The target is a zinc-finger domain-containing protein from a Pseudonocardiaceae bacterium.

Target sequence: MILWQLNDSSRHGYDAPAPIIGDQVRALCGVSLVITREGLTEDAWEGRPPLCVDCATAYVERHAMATQP

Starting nanobody (numbering is sequential along each chain): QVQLQESGGGLVQAGGSLRLSCAASGSLFGIDIMGWYRQAPGKEREFVAGILSDGSTIYADSVKGRFTISRDNDTVYLQMNSLKPEDTAVYYCAAIRLGSPSGIPPKFYWGQGTQVTVSS

Backbone model:
């Protein structure tokens, strides 16, 4: 499933079964990031930080068949 | 609790233009992406264009330079120029919540679709 992690002020998507603190993952945009508790807190997401555009692009193309009638 | 209503579809000759509208009602809180998908007969639904909550836009390669997405409050528009017969499809407006670390699940909201037919 696609999970989202705040990294450098933008939300990045990555494919994993669960967020595991300390794991290194590859975002949909290709950057490597480490899953942190700080990046998952509700306070970090309170302002609805911007999406990484490349992650958002990969996400919308990958999920074209999400939720069919 | 989001409802989406598309309008503006129709029949147009190749090289022509159409402008689709998507009026959103209900709460848009937590919606991260609004945009358009399309589905031609016998094909899978595909992404067309999207607009992010910060105003950034994204496009499928097949429509770049021809289509422009924009937003005015709760209405999203798709300006389609230089239309080709392969653009013929039902166009669906979508609103997308990505989910949150607190366990709010991801969700896609869909409109009912509007038919666009491009004749050669």
């Amino acid at each position: 499933m696609i999970l989202w992690q705040l990294n450098d002020s933008s939300r990045h998507g990555y494919d994993a079964p669960a967020p595991i603190i300390g794991d290194q993952v590859r975002a949909l945009c290709g950057v490597s990031l480490v899953i942190t508790r700080e990046g998952l807190t509700e306070d970090a997401w309170e302002g609805r930080p911007p999406l990484c555009v490349d992650c958002a692009t990969a996400y919308v193309e990958r999920h074209a068949m999400a939720t069919q009638p | 609790q989001v409802q989406l209503q598309e309008s503006g579809g129709g029949l147009v000759q190749a090289g022509g233009s159409l402008r689709l509208s998507c009026a959103a009602s209900g709460s848009l809180f937590g919606i991260d992406i609004m945009g358009w998908y399309r589905q031609a007969p016998g094909k899978e639904r595909e992404f067309v264009a999207g607009i992010l909550s910060d105003g950034s836009t994204i496009y499928a390669d097949s429509v770049k330079g021809r289509f422009t997405i924009s937003r005015d409050n709760d209405t999203v528009y798709l300006q389609m120029n230089s239309l080709k017969p392969e653009d013929t499809a039902v166009y669906y407006c979508a609103a997308i919540r990505l989910g949150s670390p607190s366990g709010i699940p991801p969700k896609f909201y869909w409109g009912q679709g509007t038919q666009v037919t491009v004749s050669s």

All structures and effects on binding are computed rather than measured, and each outcome reflects how a structure prediction model judges the interface.

## Variant 1: G30D/I58K

G30D/I58K ranks far lower than the starting design, which remains the parent sequence. Binder Gly30 hydrogen-bonds through its backbone to target Arg48, whereas Asp30 only rests against it. Binder Ile58 covers target Ala56 and Val60, but Lys58 meets Thr57 on that helix instead. A charged side chain probably suits this nonpolar patch poorly, though either replacement could be responsible.

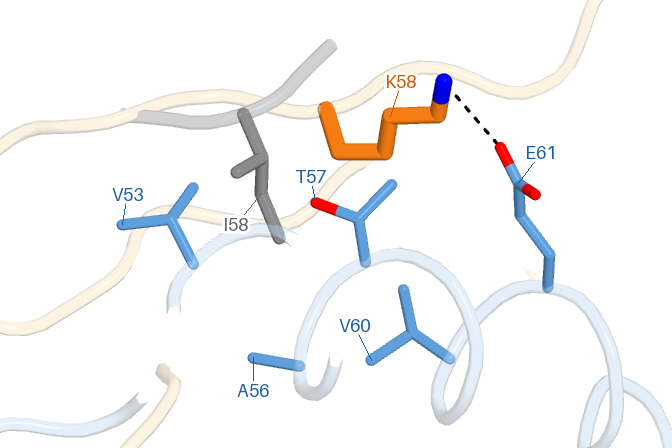
I58K with target Val53, Ala56, Thr57, Val60 and Glu61, showing the old side chain in gray, the new one in orange and target residues in blue. These views use one predicted model apiece and draw its polar contacts as dashes; some don't hold up in repeat predictions, and the text doesn't count them.

## Variant 2: I104F

With I104F the ranking is essentially unchanged, and the parent sequence is kept. Neither isoleucine nor phenylalanine at this CDR3 position stays in contact with the target, so the ring appears to have nothing to engage.

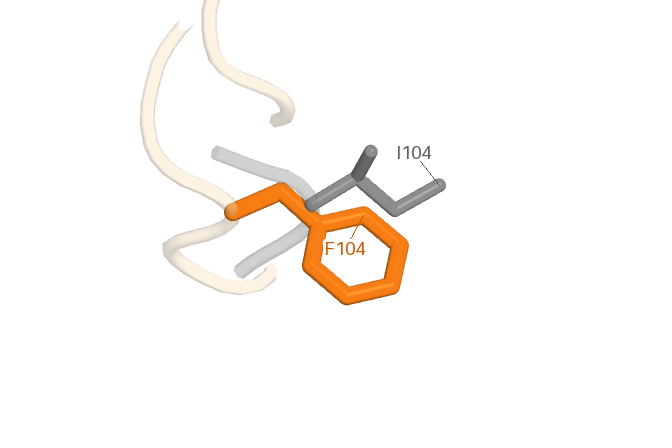
I104F, with no target residue near enough to be drawn.

## Variant 3: D54M/S102A

D54M/S102A ranks level with the parent sequence and is not adopted. In CDR2, Met54 lies against target Pro50 just as aspartate does. In CDR3, Ala102 gives up the serine's backbone and side-chain hydrogen bonds to target Glu42. Those bonds seem dispensable, unless the methionine makes up for them.

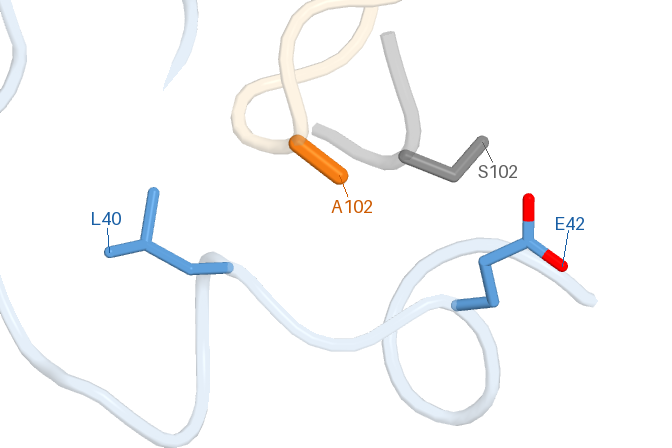
S102A beside target Leu40 and Glu42.

## Variant 4: I33E

The modelled interface deteriorates sharply with I33E, which is discarded. Ile33 in CDR1 sits against target Leu51 and Val60, while glutamate only grazes the valine. Binder Tyr37 also loses its packing and hydrogen bond with target Val60, and binder Phe47 leaves target Glu61. The likely cause is the cost of pushing a carboxylate against a hydrophobic patch, which strips away its water without offering a partner.

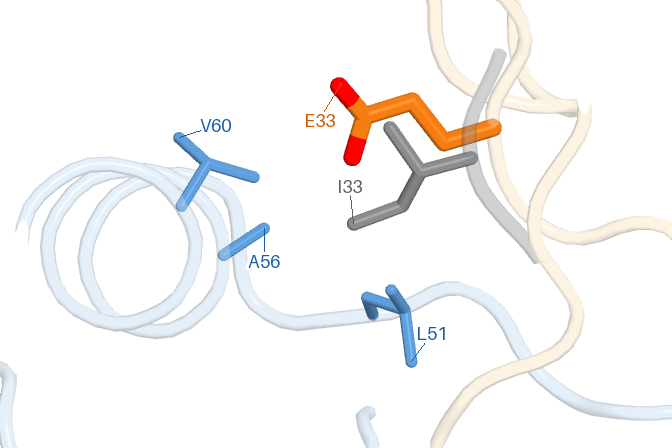
I33E with target Leu51, Ala56 and Val60.

## Variant 5: D54W/F108M

D54W/F108M makes no appreciable difference to the ranking, so the parent sequence stands. Binder Trp54 keeps the contact with target Pro50 and adds a hydrogen bond to the backbone of target Arg48. In CDR3, Phe108 spans target Tyr59, His63 and Ala66, but Met108 reaches only the histidine. A gain at one site may offset a loss at the other.

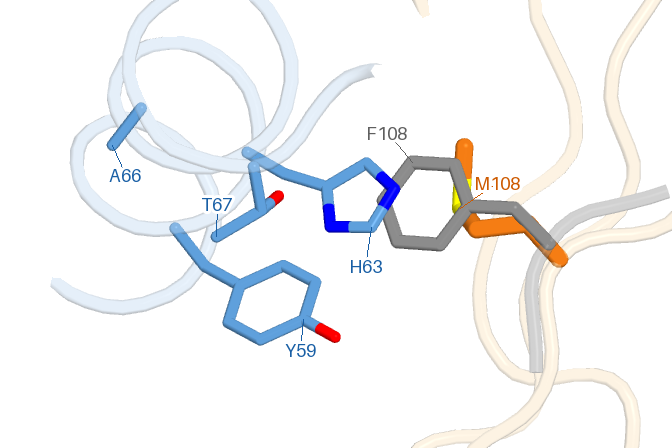
F108M with target Tyr59, His63, Ala66 and Thr67.

## Variant 6: I58A/F108L

I58A/F108L ranks much lower and is dropped. Binder Ala58 touches target Thr57 in place of Ala56 and Val60, and binder Leu108 holds none of the phenylalanine's contacts. Packing between binder Tyr37 and target Val60 goes too. Both new side chains are nonpolar but smaller, suggesting that reach matters along this helix, although their effects cannot be separated.

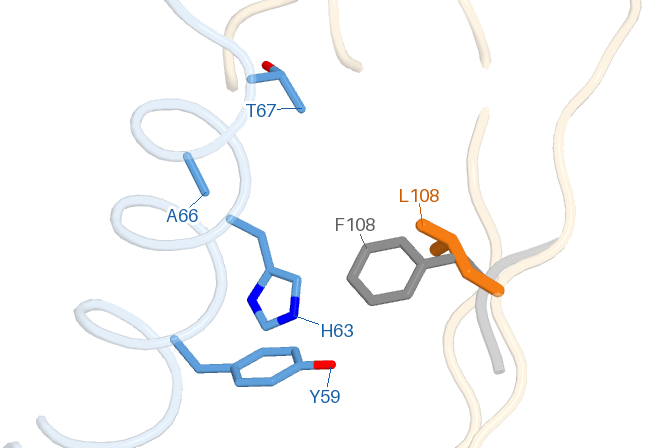
F108L beside target Tyr59, His63, Ala66 and Thr67.

## Variant 7: I96S

The modelled interface holds steady with I96S, and the replacement is not retained. Ile96 in CDR3 only brushes target Tyr59 and Val60. Serine's hydroxyl forms a hydrogen bond to that tyrosine, which gains contact with binder Ile33 and loses it with binder Phe108. A small polar residue seems acceptable here, perhaps because it finds a partner.

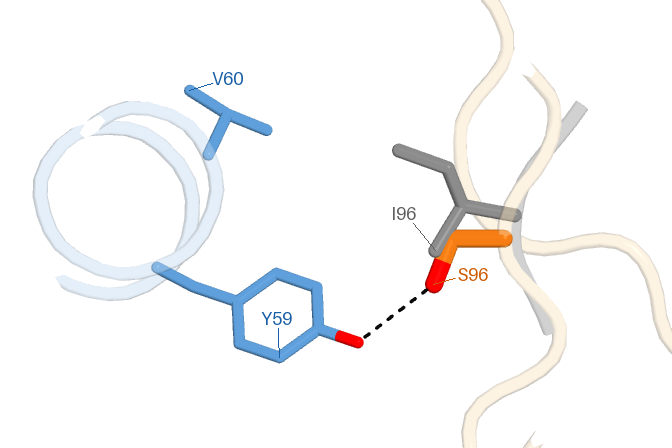
I96S with target Tyr59 and Val60.

## Variant 8: G99S/P101I

G99S/P101I ranks alongside the parent sequence, which stays in place. Binder residue 99 skims target Trp45 as either glycine or serine. Binder Pro101 lies against target Leu40 and Trp45, whereas Ile101 meets target Glu42. Nearby, binder Ser102 loses its hydrogen bonds to that glutamate, while the backbone of binder Leu98 gains one to target Arg48. The loop appears to trade contacts of similar worth.

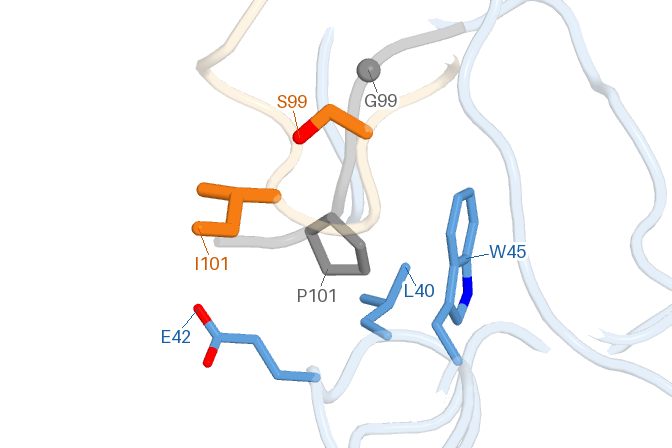
P101I and G99S with target Leu40, Glu42 and Trp45.

## Variant 9: L52F/L98N

L52F/L98N falls far below the parent sequence and is set aside. In the parent, binder Leu52 contacts target Leu51, Val53 and Ala56, and binder Leu98 nestles among target Trp4, Leu51 and Tyr59. The variant cannot be placed reliably on the target, so its contacts are unknown. Polar asparagine may suit that hydrophobic cluster poorly, or phenylalanine may crowd CDR2.

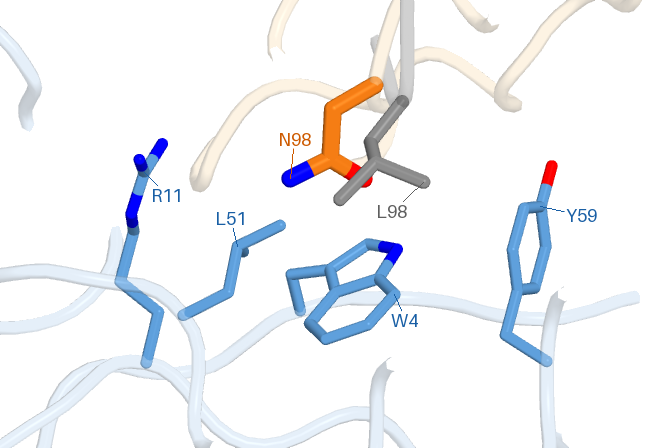
L98N with target Trp4, Arg11, Leu51 and Tyr59.

## Variant 10: P101V/S102G

P101V/S102G ranks higher and becomes the parent sequence. Binder Val101 only brushes target Leu3 and Leu40, where proline rests against Leu40 and Trp45, and binder Gly102 gives up the serine's hydrogen bonds to target Glu42. These losses do not explain the gain. Removing a rigid proline and adding a flexible glycine may let CDR3 settle more comfortably.

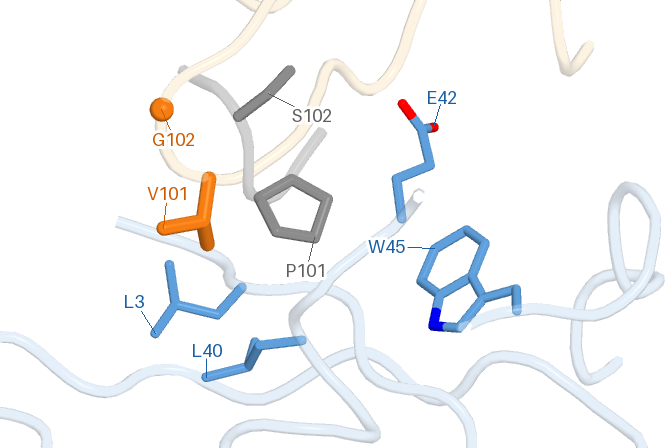
P101V and S102G with target Leu3, Leu40, Glu42 and Trp45.

## Variant 11: L98F/G103E

L98F/G103E leaves the ranking much as it is for the new parent sequence and is not carried forward. Binder Phe98 keeps the leucine's contacts with target Trp4, Leu51 and Tyr59, and its backbone bonds to target Arg11 and Arg48. Binder Glu103, replacing a glycine with no lasting contact, brings a negative charge near target Glu42. That repulsion, or packing lost at binder Ile33 and Leu52, may cancel any benefit.

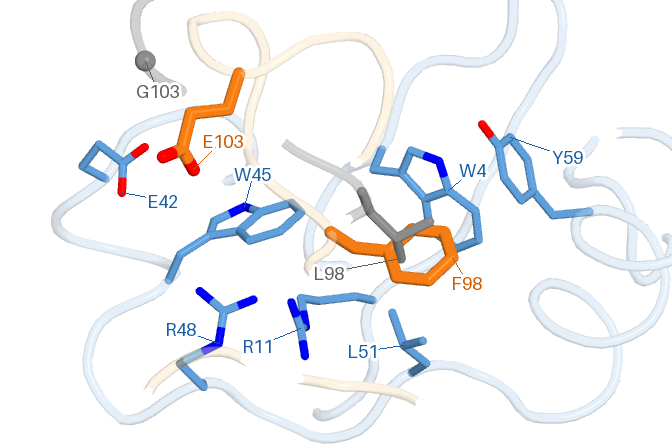
L98F and G103E with target Trp4, Arg11, Glu42, Trp45, Arg48, Leu51 and Tyr59.

## Variant 12: I58M/L98F

With I58M/L98F the modelled interface deteriorates, and the parent sequence is kept. Binder Met58 extends from target Ala56 to Val53 and Thr57, while binder Phe98 retains the leucine's partners and adds a backbone hydrogen bond to target Arg48. However, target Val60 loses its contact with binder Ile33 and its hydrogen bond from binder Tyr37, and binder Phe108 leaves target His63. Losses along the helix may outweigh the local gains.

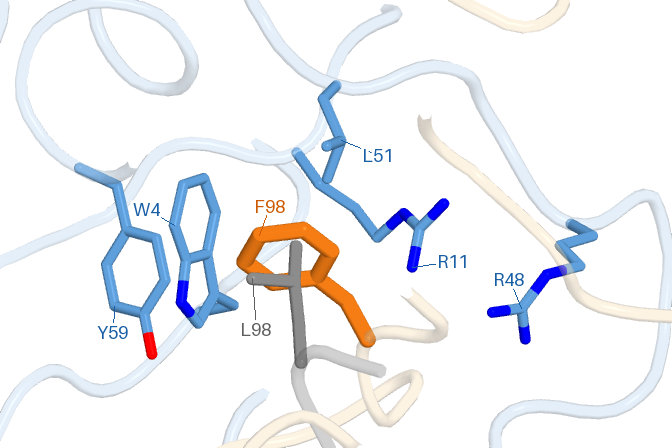
L98F among target Trp4, Arg11, Arg48, Leu51 and Tyr59.

## Variant 13: I104F

I104F, now in a loop carrying Val101 and Gly102, ranks on a par with the parent sequence and is not kept. Neither side chain has a persistent partner on the target. Elsewhere, binder Gly30 gains a backbone hydrogen bond to target Arg48 and binder Phe108 leaves target Ala66, with no evident net effect.

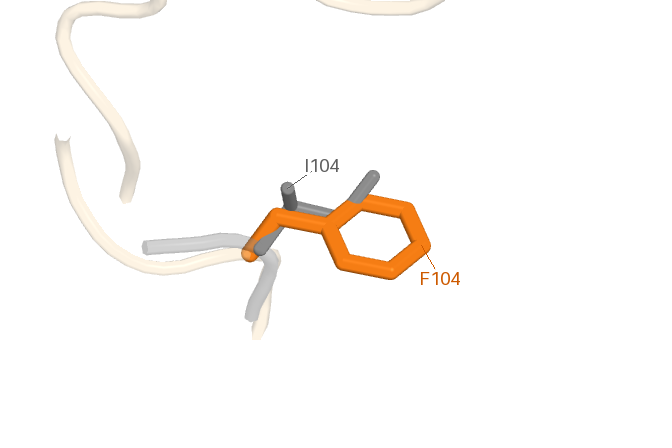
I104F, with no target residue within drawing range.

## Variant 14: I58N/L98Y

I58N/L98Y ranks far lower and is discarded. In the parent sequence, binder Ile58 touches target Ala56, and binder Leu98 sits among target Trp4, Leu51 and Tyr59. No dependable arrangement of the variant complex emerges for comparison. Both replacements bring polar groups to largely nonpolar sites, a plausible cause that cannot be pinned on either one.

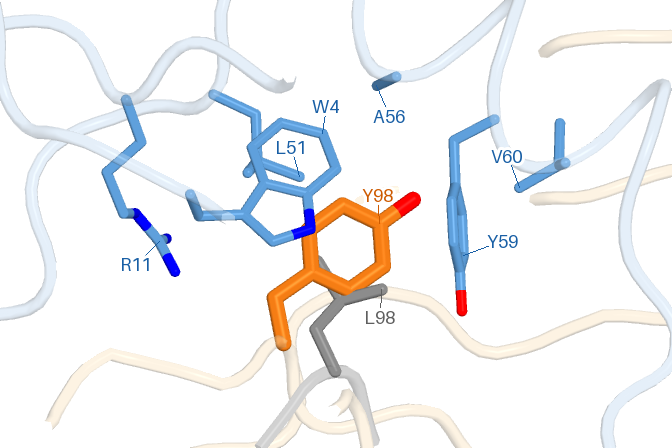
L98Y with target Trp4, Arg11, Leu51, Ala56, Tyr59 and Val60.

## Variant 15: I58M/L98W

With I58M/L98W the modelled interface improves, and both replacements enter the parent sequence. Binder Trp98 keeps target Trp4, Leu51 and Tyr59 and also reaches Trp45. The backbones of binder Gly30, Trp98 and Gly99 gain hydrogen bonds to target Arg48, and binder Met58 touches target Thr57 as well as Ala56.

Variant 12 differs only in having phenylalanine at position 98, so tryptophan accounts for the gap between the two. Its larger indole probably fills the aromatic pocket more completely. Whether methionine helps is unresolved.

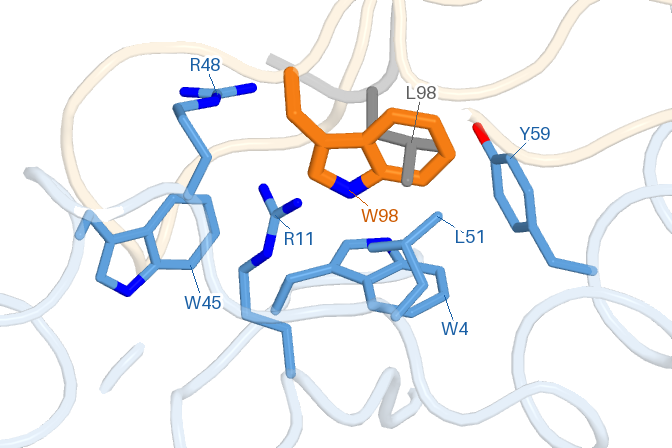
L98W among target Trp4, Arg11, Trp45, Arg48, Leu51 and Tyr59.

## Variant 16: S100R/P105I

S100R/P105I ranks lower than the updated parent sequence and is dropped. Binder Ser100 makes only glancing contacts, whereas Arg100 forms a salt bridge with target Glu42. Binder Ile105 loses the proline's contact with target Met1. Hydrogen bonds from binder Tyr37 to target Val60 and from binder Gly99 to target Arg48 also disappear. The new charge pair apparently cannot repay these losses.

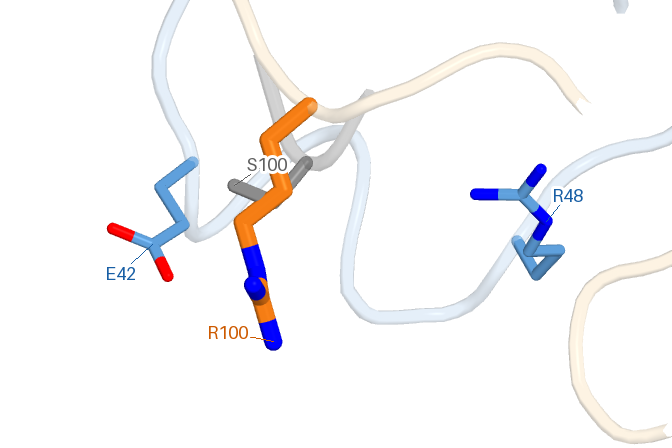
S100R with target Glu42 and Arg48.

## Variant 17: V101P

The modelled interface deteriorates when V101P restores the original proline, so valine stays. Binder Val101 contacts target Glu42, while proline adds target Leu40, Thr41 and Trp45. Yet the backbone hydrogen bond between binder Gly102 and target Leu40 is lost, as is the bond from binder Gly99 to target Arg48. Proline's ring probably restricts the loop shape that supports these bonds, at a cost exceeding the extra packing.

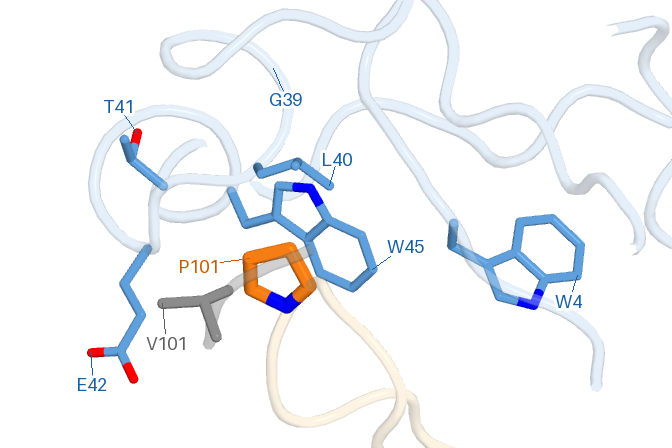
V101P with target Trp4, Gly39, Leu40, Thr41, Glu42 and Trp45.

## Variant 18: I104F

I104F, this time alongside Met58 and Trp98, ranks higher and joins the parent sequence. Binder Ile104 lightly touches target Leu3 and Trp4, and Phe104 adds only a similarly faint contact with target Ile2. The contacts do little to explain the gain. Since the same replacement is neutral in variants 2 and 13, its value seems to depend on the surrounding loop, which now lies near the target's N-terminal strand.

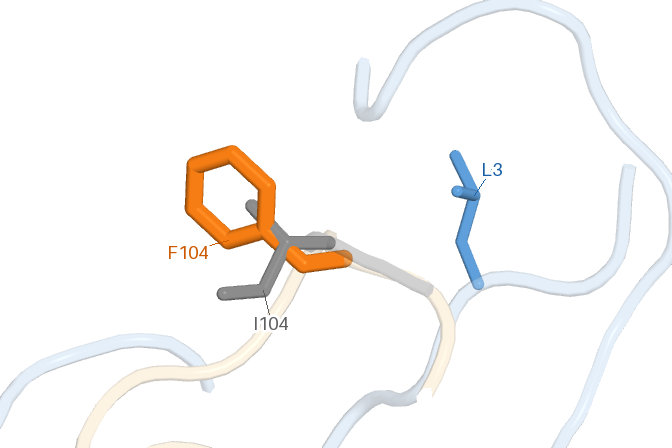
I104F beside target Leu3.

## Variant 19: W98I/G102V

W98I/G102V ranks lower, leaving the parent sequence unchanged. Binder Ile98 holds target Trp4, Leu51 and Tyr59 but falls short of Trp45. Binder Val102 touches target Pro19 instead of bonding to the backbone of target Leu40. Binder Gly99 and Gly103 also lose their backbone bonds to target Arg48 and Trp4, respectively. A less filled pocket and a less flexible loop could both contribute.

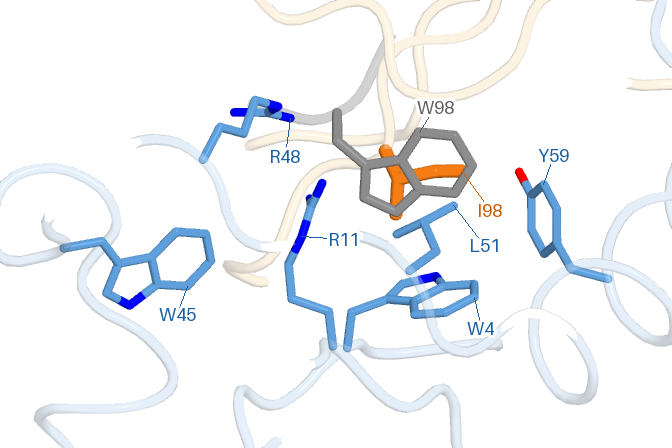
W98I among target Trp4, Arg11, Trp45, Arg48, Leu51 and Tyr59.

## What the predictions favor

The best design is variant 18, which carries I58M/L98W/P101V/S102G/I104F. It ranks far higher than the starting nanobody, and its interface is predicted with confidence.

Final sequence: QVQLQESGGGLVQAGGSLRLSCAASGSLFGIDIMGWYRQAPGKEREFVAGILSDGSTMYADSVKGRFTISRDNDTVYLQMNSLKPEDTAVYYCAAIRWGSVGGFPPKFYWGQGTQVTVSS

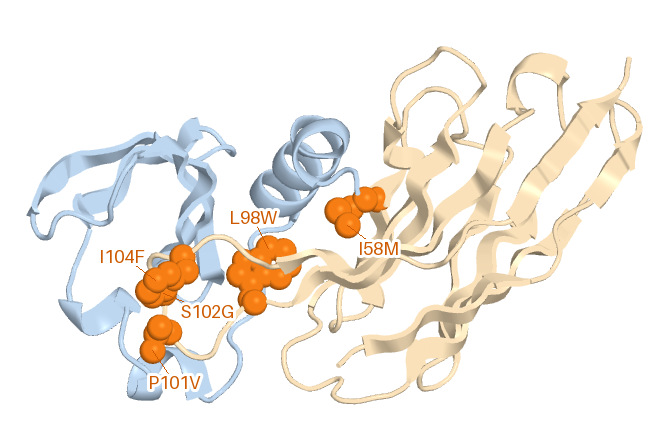
The whole final complex, with the target in pale blue, the binder in pale orange and side chains that differ from the start as orange spheres.

The predictions favor a hydrophobic core built around binder Trp98, set among target Trp4, Trp45, Leu51 and Tyr59. Beside it, nonpolar Ile33 and Leu52 of the binder cover target Leu51, while aromatic Tyr37, Phe47 and Phe108 of the binder line the target helix around Tyr59 and Val60. Binder position 58 appears to suit a sizeable nonpolar residue such as isoleucine or methionine.

Around that core, the modelled interface keeps acidic binder Asp32 paired with target Arg11 and Arg48, and uses backbone hydrogen bonds from binder Gly30, Trp98 and Gly99 to Arg48. In CDR3, the predictions favor valine over proline at 101, together with glycines at 102 and 103 that pair with the backbone of target Leu40 and Trp4. Binder Phe104 helps only once Met58 and Trp98 are present.

The clearest thing to avoid is a negative charge at binder position 33. Variants with polar or very small residues at 58, or with asparagine or tyrosine at 98, also rank far lower, though each carries a second replacement. Added packing or a new salt bridge brings no predicted benefit in variants that loosen the hold on target Val60.